# Editing a nanobody against a DUF695 protein

The target is a DUF695 domain-containing protein from Niastella yeongjuensis: MAYLILTSNHSKTNNTKHYVGGQLLTDIRILAICKYEDAPGYYLFYCGADWNEFTDTYHDSIEDAIDQAEFEFANTHSDWIFTRK

The starting nanobody, numbered sequentially like the target: QVQLVESGGGLVQAGGSLRLACIASGRTFLSYEFAWFRQAPGKEREFVAAIGASGRMKYYGESVKGRFTISRDNAKNTVYLQMNRLKPEDTAVYFCAARYPSYYDVDDPNGDYFWGQGTQVTVSS

Every structure and binding outcome here is a computer prediction, not a measurement.

## Trial 1: L30V/E33K

With L30V/E33K in place, the binder is predicted to underperform the incumbent, our best design to date, which for now is the starting one. Originally, L30 in CDR1 rests against target Y58, and E33 grazes target Y19 and T55. We shorten one side chain and reverse the other's charge, and the variant cannot be placed reliably. Either edit could be responsible.

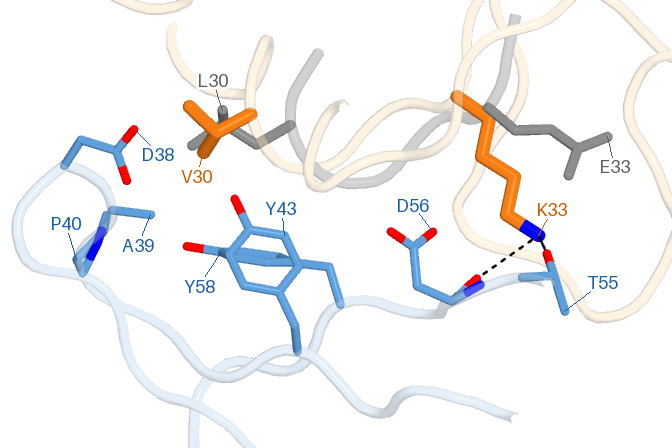
L30V/E33K near target Y58 and T55, with old side chains gray, new ones orange and target residues blue. Throughout, dashed lines are the polar contacts of just the one model drawn; only those that persist from model to model count as bonds in the text.

## Trial 2: S54F

Next comes S54F, which sharply diminishes predicted binding. In CDR2, S54 nestles against target Y43 and F45 and hydrogen-bonds to target D56 through both backbone and side chain. Phenylalanine gives no dependable complex. Aromatic neighbors might seem inviting, but the lost hydroxyl probably matters more.

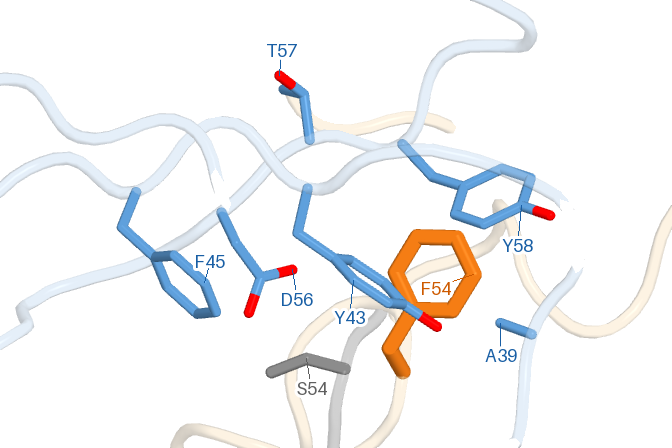
S54F overlaid on the earlier pose, near target Y43, F45 and D56.

## Trial 3: M57F/V106I

Relative to the incumbent, M57F/V106I is expected to bind far worse. The binder's flexible M57 lies across target F45 and the stretch from E53 to D56. In CDR3, V106 contacts target K17 and makes a backbone hydrogen bond to target Y19. Both replacements are bulkier, but without a trustworthy pose we cannot say whether either clashes.

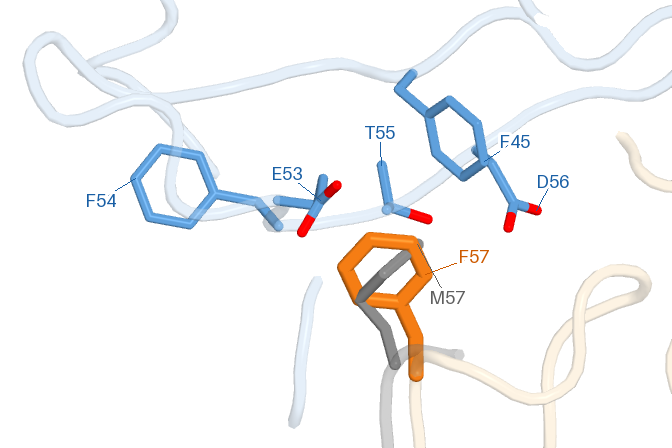
M57F beside target F45 and E53 through D56.

## Trial 4: A53T

The A53T variant is predicted to bind more strongly than the incumbent. The binder's A53 already hydrogen-bonds to target D56 through its backbone. Threonine keeps that bond and adds one from its side chain. A hydroxyl is a natural partner for a carboxylate, which likely explains the gain. We carry A53T forward.

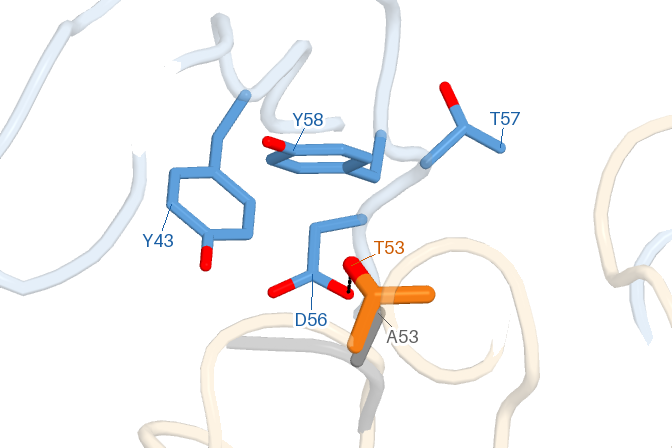
A53T near target D56, T57 and Y58.

## Trial 5: T53A/Y104G

T53A/Y104G renders the binder far less potent in the prediction, with no credible pose. We surrender the new hydroxyl bond to target D56 and remove a CDR3 ring that only brushes target N15 and T16. The starting design docks with alanine at 53, so suspicion falls on Y104G, though this pair cannot isolate it.

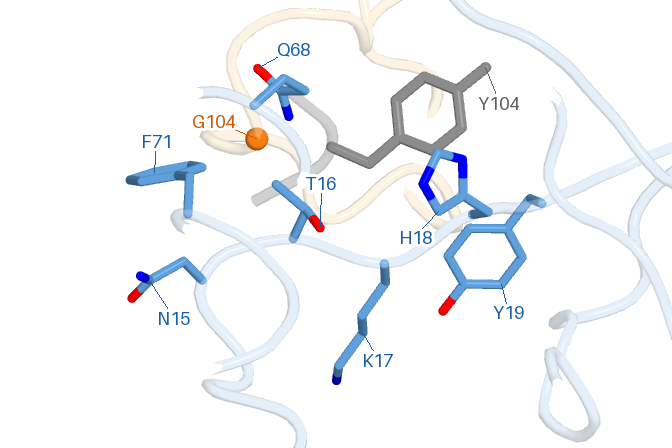
Y104G overlaid on the earlier pose, near target N15, T16 and F71.

## Trial 6: S31G

With S31G in place, the binder roughly matches the incumbent in predicted binding. Serine and glycine at this CDR1 position both just skim target Y58, so the serine side chain seems to contribute little. The incumbent stays.

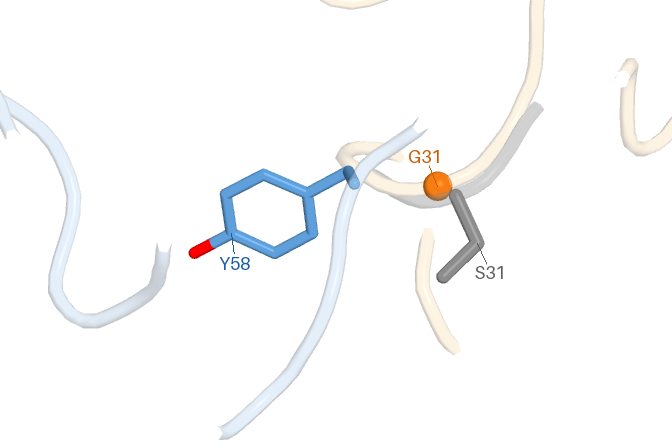
S31G beside target Y58.

## Trial 7: L30V/P109F

Now take L30V/P109F: predicted binding drops steeply. Beforehand, the binder's L30 leans on target Y58, and P109 in CDR3 sits against target Y19 and G22. Afterward, the placement is uncertain. Proline may both fit snugly and brace the loop, but with L30V present we cannot assign blame.

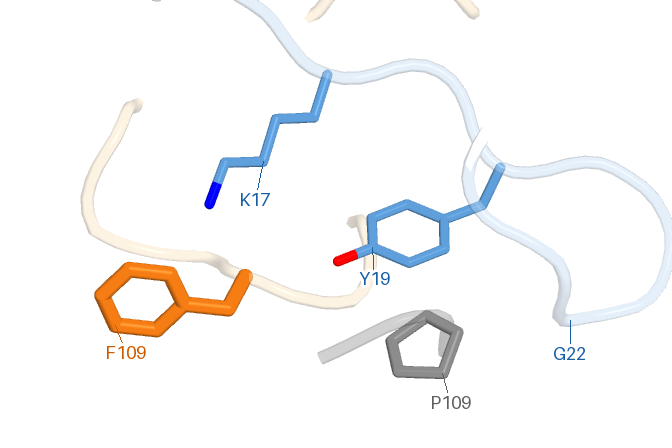
P109F overlaid on the earlier pose, near target Y19 and G22.

## Trial 8: E33F

Relative to the incumbent, E33F is expected to bind much worse, and no reliable complex emerges. The binder's E33 has only glancing contact with target Y19 and T55, which does not explain so large a loss. Both designs that replace this glutamate suffer, so perhaps it supports the neighboring loops.

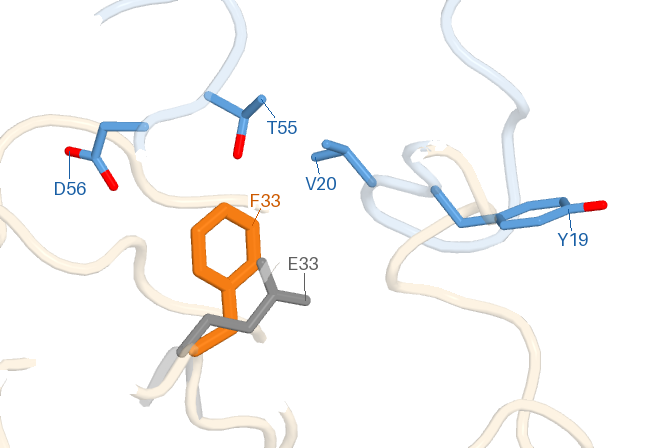
E33F overlaid on the earlier pose, near target Y19 and T55.

## Trial 9: T53G

The T53G variant is computed to bind far less strongly than the incumbent, and its pose is unresolved. Glycine removes the hydroxyl bond to target D56. But alanine lacks that bond too and docks in the starting design, so extra flexibility in CDR2 may add to the cost.

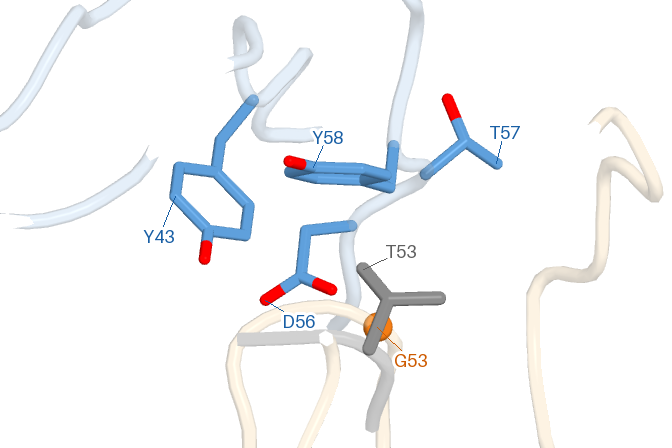
T53G near target Y43 and D56.

## Trial 10: Y104G

Y104G alone leaves the binder far less potent in the model, without a convincing pose. So this edit suffices for a loss like that in trial 5. The tyrosine's faint contact with target N15 and T16 hardly accounts for it; the ring may help hold CDR3 in shape.

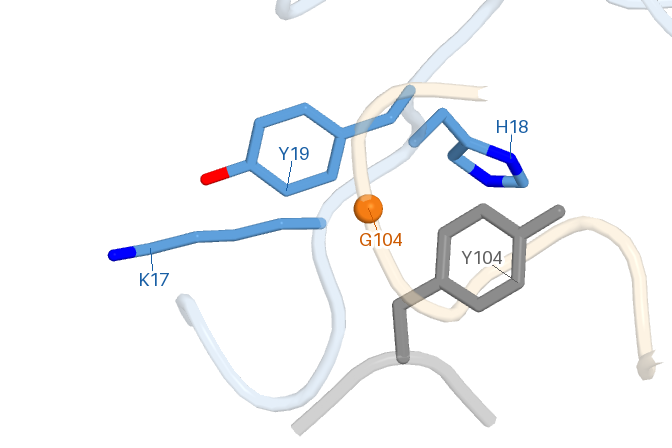
Y104G overlaid on the earlier pose, near target K17, H18 and Y19.

## Trial 11: G52S/S102G

With G52S/S102G in place, the binder is predicted to outperform the incumbent. Both positions previously make only marginal contact. Now S52 in CDR2 hydrogen-bonds to target D56, and G102 in CDR3 makes a backbone hydrogen bond to target T16. The binder's T53 also gains a bond to the target's D56 backbone, while its M57 loses contact with target F45, T55 and D56. The new bonds plausibly outweigh the lost packing. We cannot divide the credit, and both edits go forward.

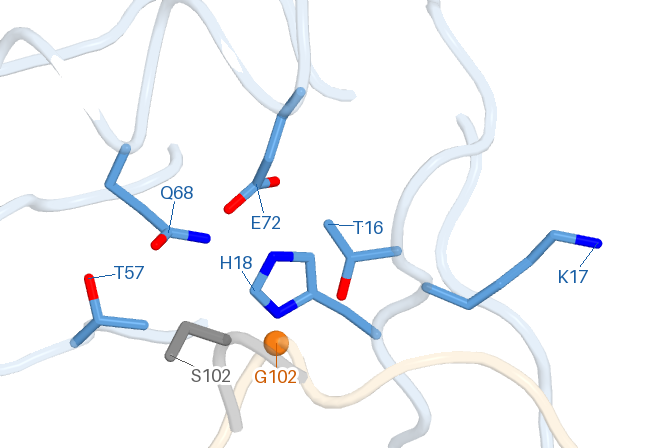
S102G near target T16, Q68 and E72.

## Trial 12: S52R/D105I

We turn to S52R/D105I, which diminishes predicted binding. Arginine at 52 trades the bond to target D56 for bonds to target T55 and the Y19 backbone. In CDR3, D105 only skirts target K17, whereas isoleucine presses against target N15 and F71. The binder's M57 regains its packing, but its T53 loses the bond to the target's D56 backbone, and its Y104 leaves target N15. Notice that new contacts need not help. Loosening the hold on that aspartate may be the cost, though neither edit is isolated.

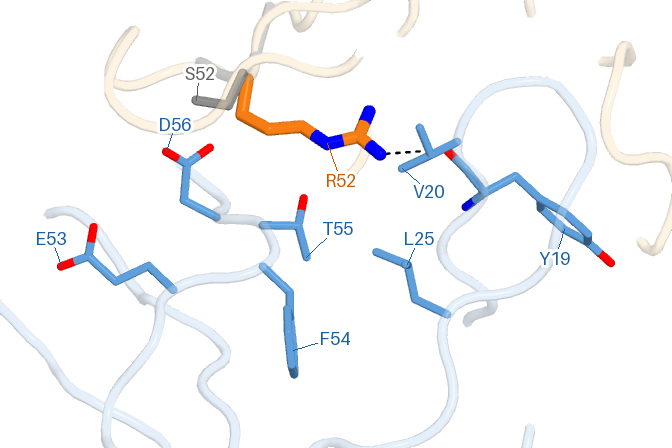
S52R near target Y19, T55 and D56.

## Trial 13: L30P/D105T

Relative to the incumbent, L30P/D105T is expected to bind about the same. Proline preserves leucine's contact with target Y58, while threonine at 105 has no lasting target contact. The binder's D107 gains a hydrogen bond to target Y19, perhaps offsetting lost contacts with target N15 and the D56 backbone. We keep neither edit.

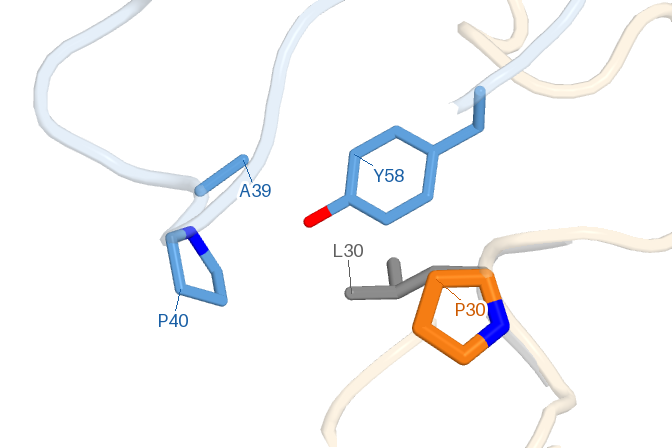
L30P near target P40 and Y58.

## Trial 14: Y104G

On the current background, the Y104G variant is predicted to bind less strongly than the incumbent. This time we have a pose to inspect. The tyrosine lies firmly against target N15 and T16, whereas glycine only grazes target K17 and Y19. Its CDR3 neighbors find new contacts, but the binder's R99 loses its bond to the target's Y19 backbone, and framework F47 leaves target G21. These distant losses support the idea that the ring organizes the loop.

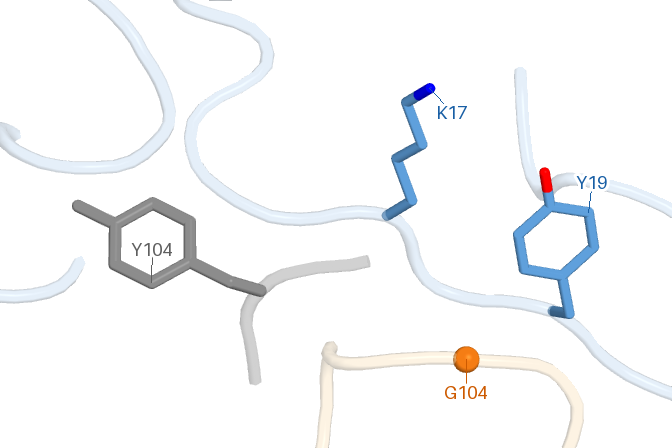
Y104G near target K17 and Y19, with the old binder overlaid on the new pose.

## Trial 15: R56L

R56L leaves the binder about equally potent in the prediction. In the starting design, this CDR2 arginine forms a salt bridge with target E53, but in the incumbent it simply rests on target F45. Leucine does the same, suggesting that nonpolar contact is enough. We retain arginine.

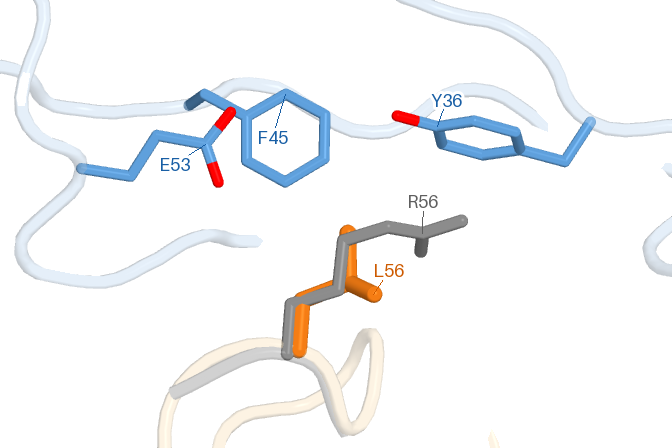
R56L near target Y36, F45 and E53.

## Trial 16: S54W

With S54W in place, the binder is predicted to underperform the incumbent. Tryptophan keeps the backbone bond and the contacts with target Y43 and F45, and also reaches target Y36. Yet serine's hydroxyl bond to target D56 disappears, as does the bond from the binder's S52. This larger ring docks where phenylalanine earlier does not, so size alone is a poor explanation. The missing hydroxyl fits both results.

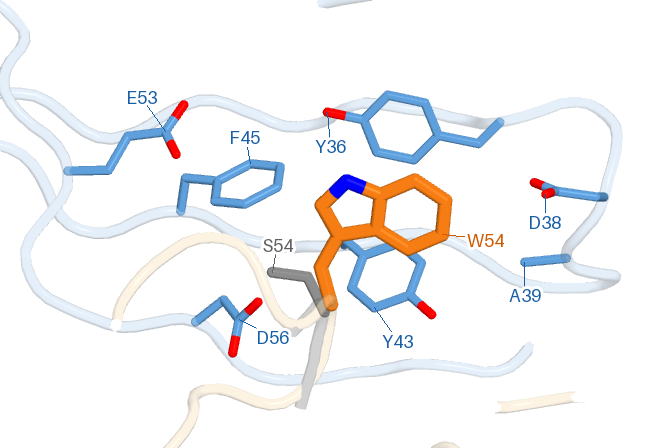
S54W among target Y36, Y43, F45 and D56.

## Trial 17: S31H

Consider S31H, which enhances predicted binding. Where serine merely skims target Y58, histidine settles against it and hydrogen-bonds to target D60, although the binder's T53 loses its bond to the target's D56 backbone. A polar ring seems well suited to an aromatic residue beside an acid. This also fits the neutral glycine result: serine leaves an opportunity unused. We keep S31H.

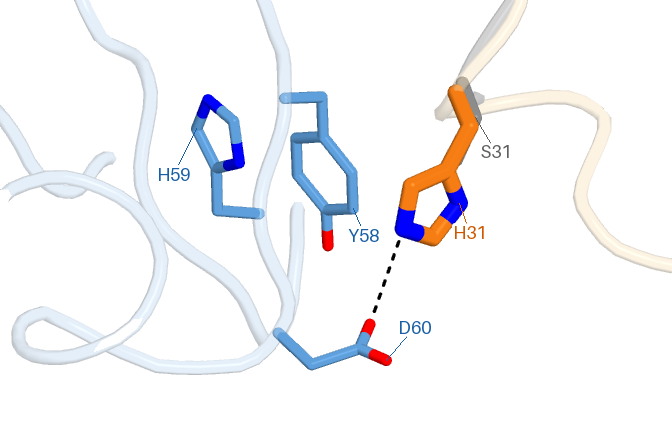
S31H beside target Y58, H59 and D60.

## Trial 18: Y103R/D107E

Relative to the incumbent, Y103R/D107E is expected to bind better. Position 103 stays peripheral, its light contacts shifting from target T16 and Q68 to T16 and F71. At 107, aspartate's salt bridge with target K17 gives way to a backbone hydrogen bond from glutamate to target Y19. The binder's D105 takes over the salt bridge, and its V106 also bonds to target Y19 through the backbone. The gain may come from CDR3 reseating as a whole, so neither edit gets sole credit. Both are kept.

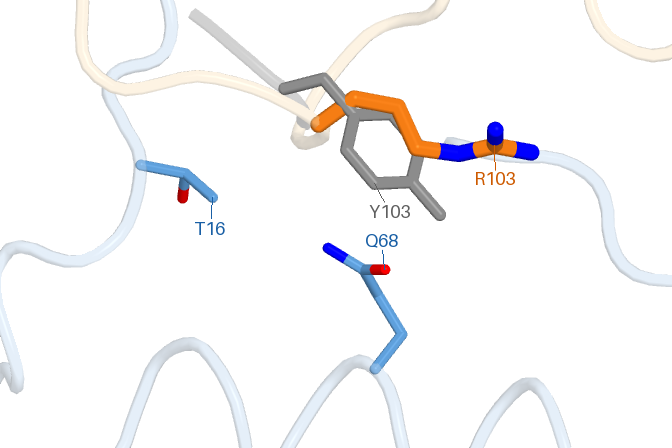
Y103R near target T16 and Q68.

## The resulting design

Our best design carries S31H/G52S/A53T/S102G/Y103R/D107E. It has a confidently modelled interface and is predicted to bind far better than the starting nanobody.

Its sequence is: QVQLVESGGGLVQAGGSLRLACIASGRTFLHYEFAWFRQAPGKEREFVAAISTSGRMKYYGESVKGRFTISRDNAKNTVYLQMNRLKPEDTAVYFCAARYPGRYDVEDPNGDYFWGQGTQVTVSS

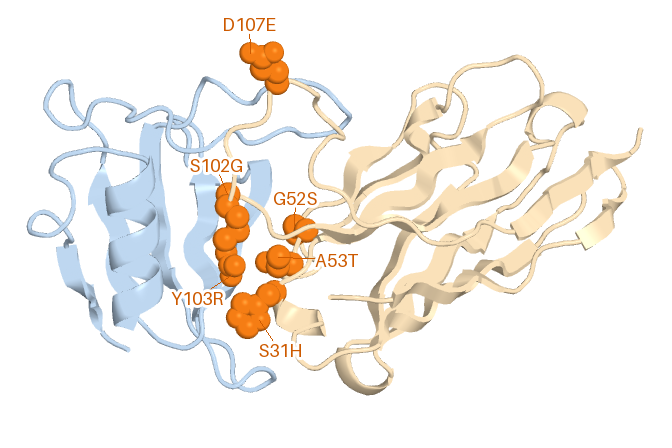
The final complex, with the target pale blue, the binder pale orange and side chains that differ from the start as orange spheres.

## What this target wants

The predictions favor small hydroxyl side chains at binder positions 52, 53 and 54, all bonding to target D56. At target Y58, they favor a nonpolar contact from binder position 30 and a histidine at 31 that also reaches target D60. Binder position 56 seems to need only nonpolar contact with target F45, while the binder's M57 and Y59 cover target F54 and its surroundings.

Along the target's loop from K17 to G22, the favored binder offers backbone hydrogen bonds from Y104, V106 and E107, an acid at 105 for target K17, and close packing from P109 and F47. Its R99 bonds to the target's Y19 backbone, and its G102 ends up bonded to target Q68.

The predictions argue against aromatic rings at binder positions 33 and 54 and glycine at 53 or 104. L30V, E33K, S52R, M57F, D105I, V106I and P109F appear only in losing pairs, so they warrant caution without being individually ruled out.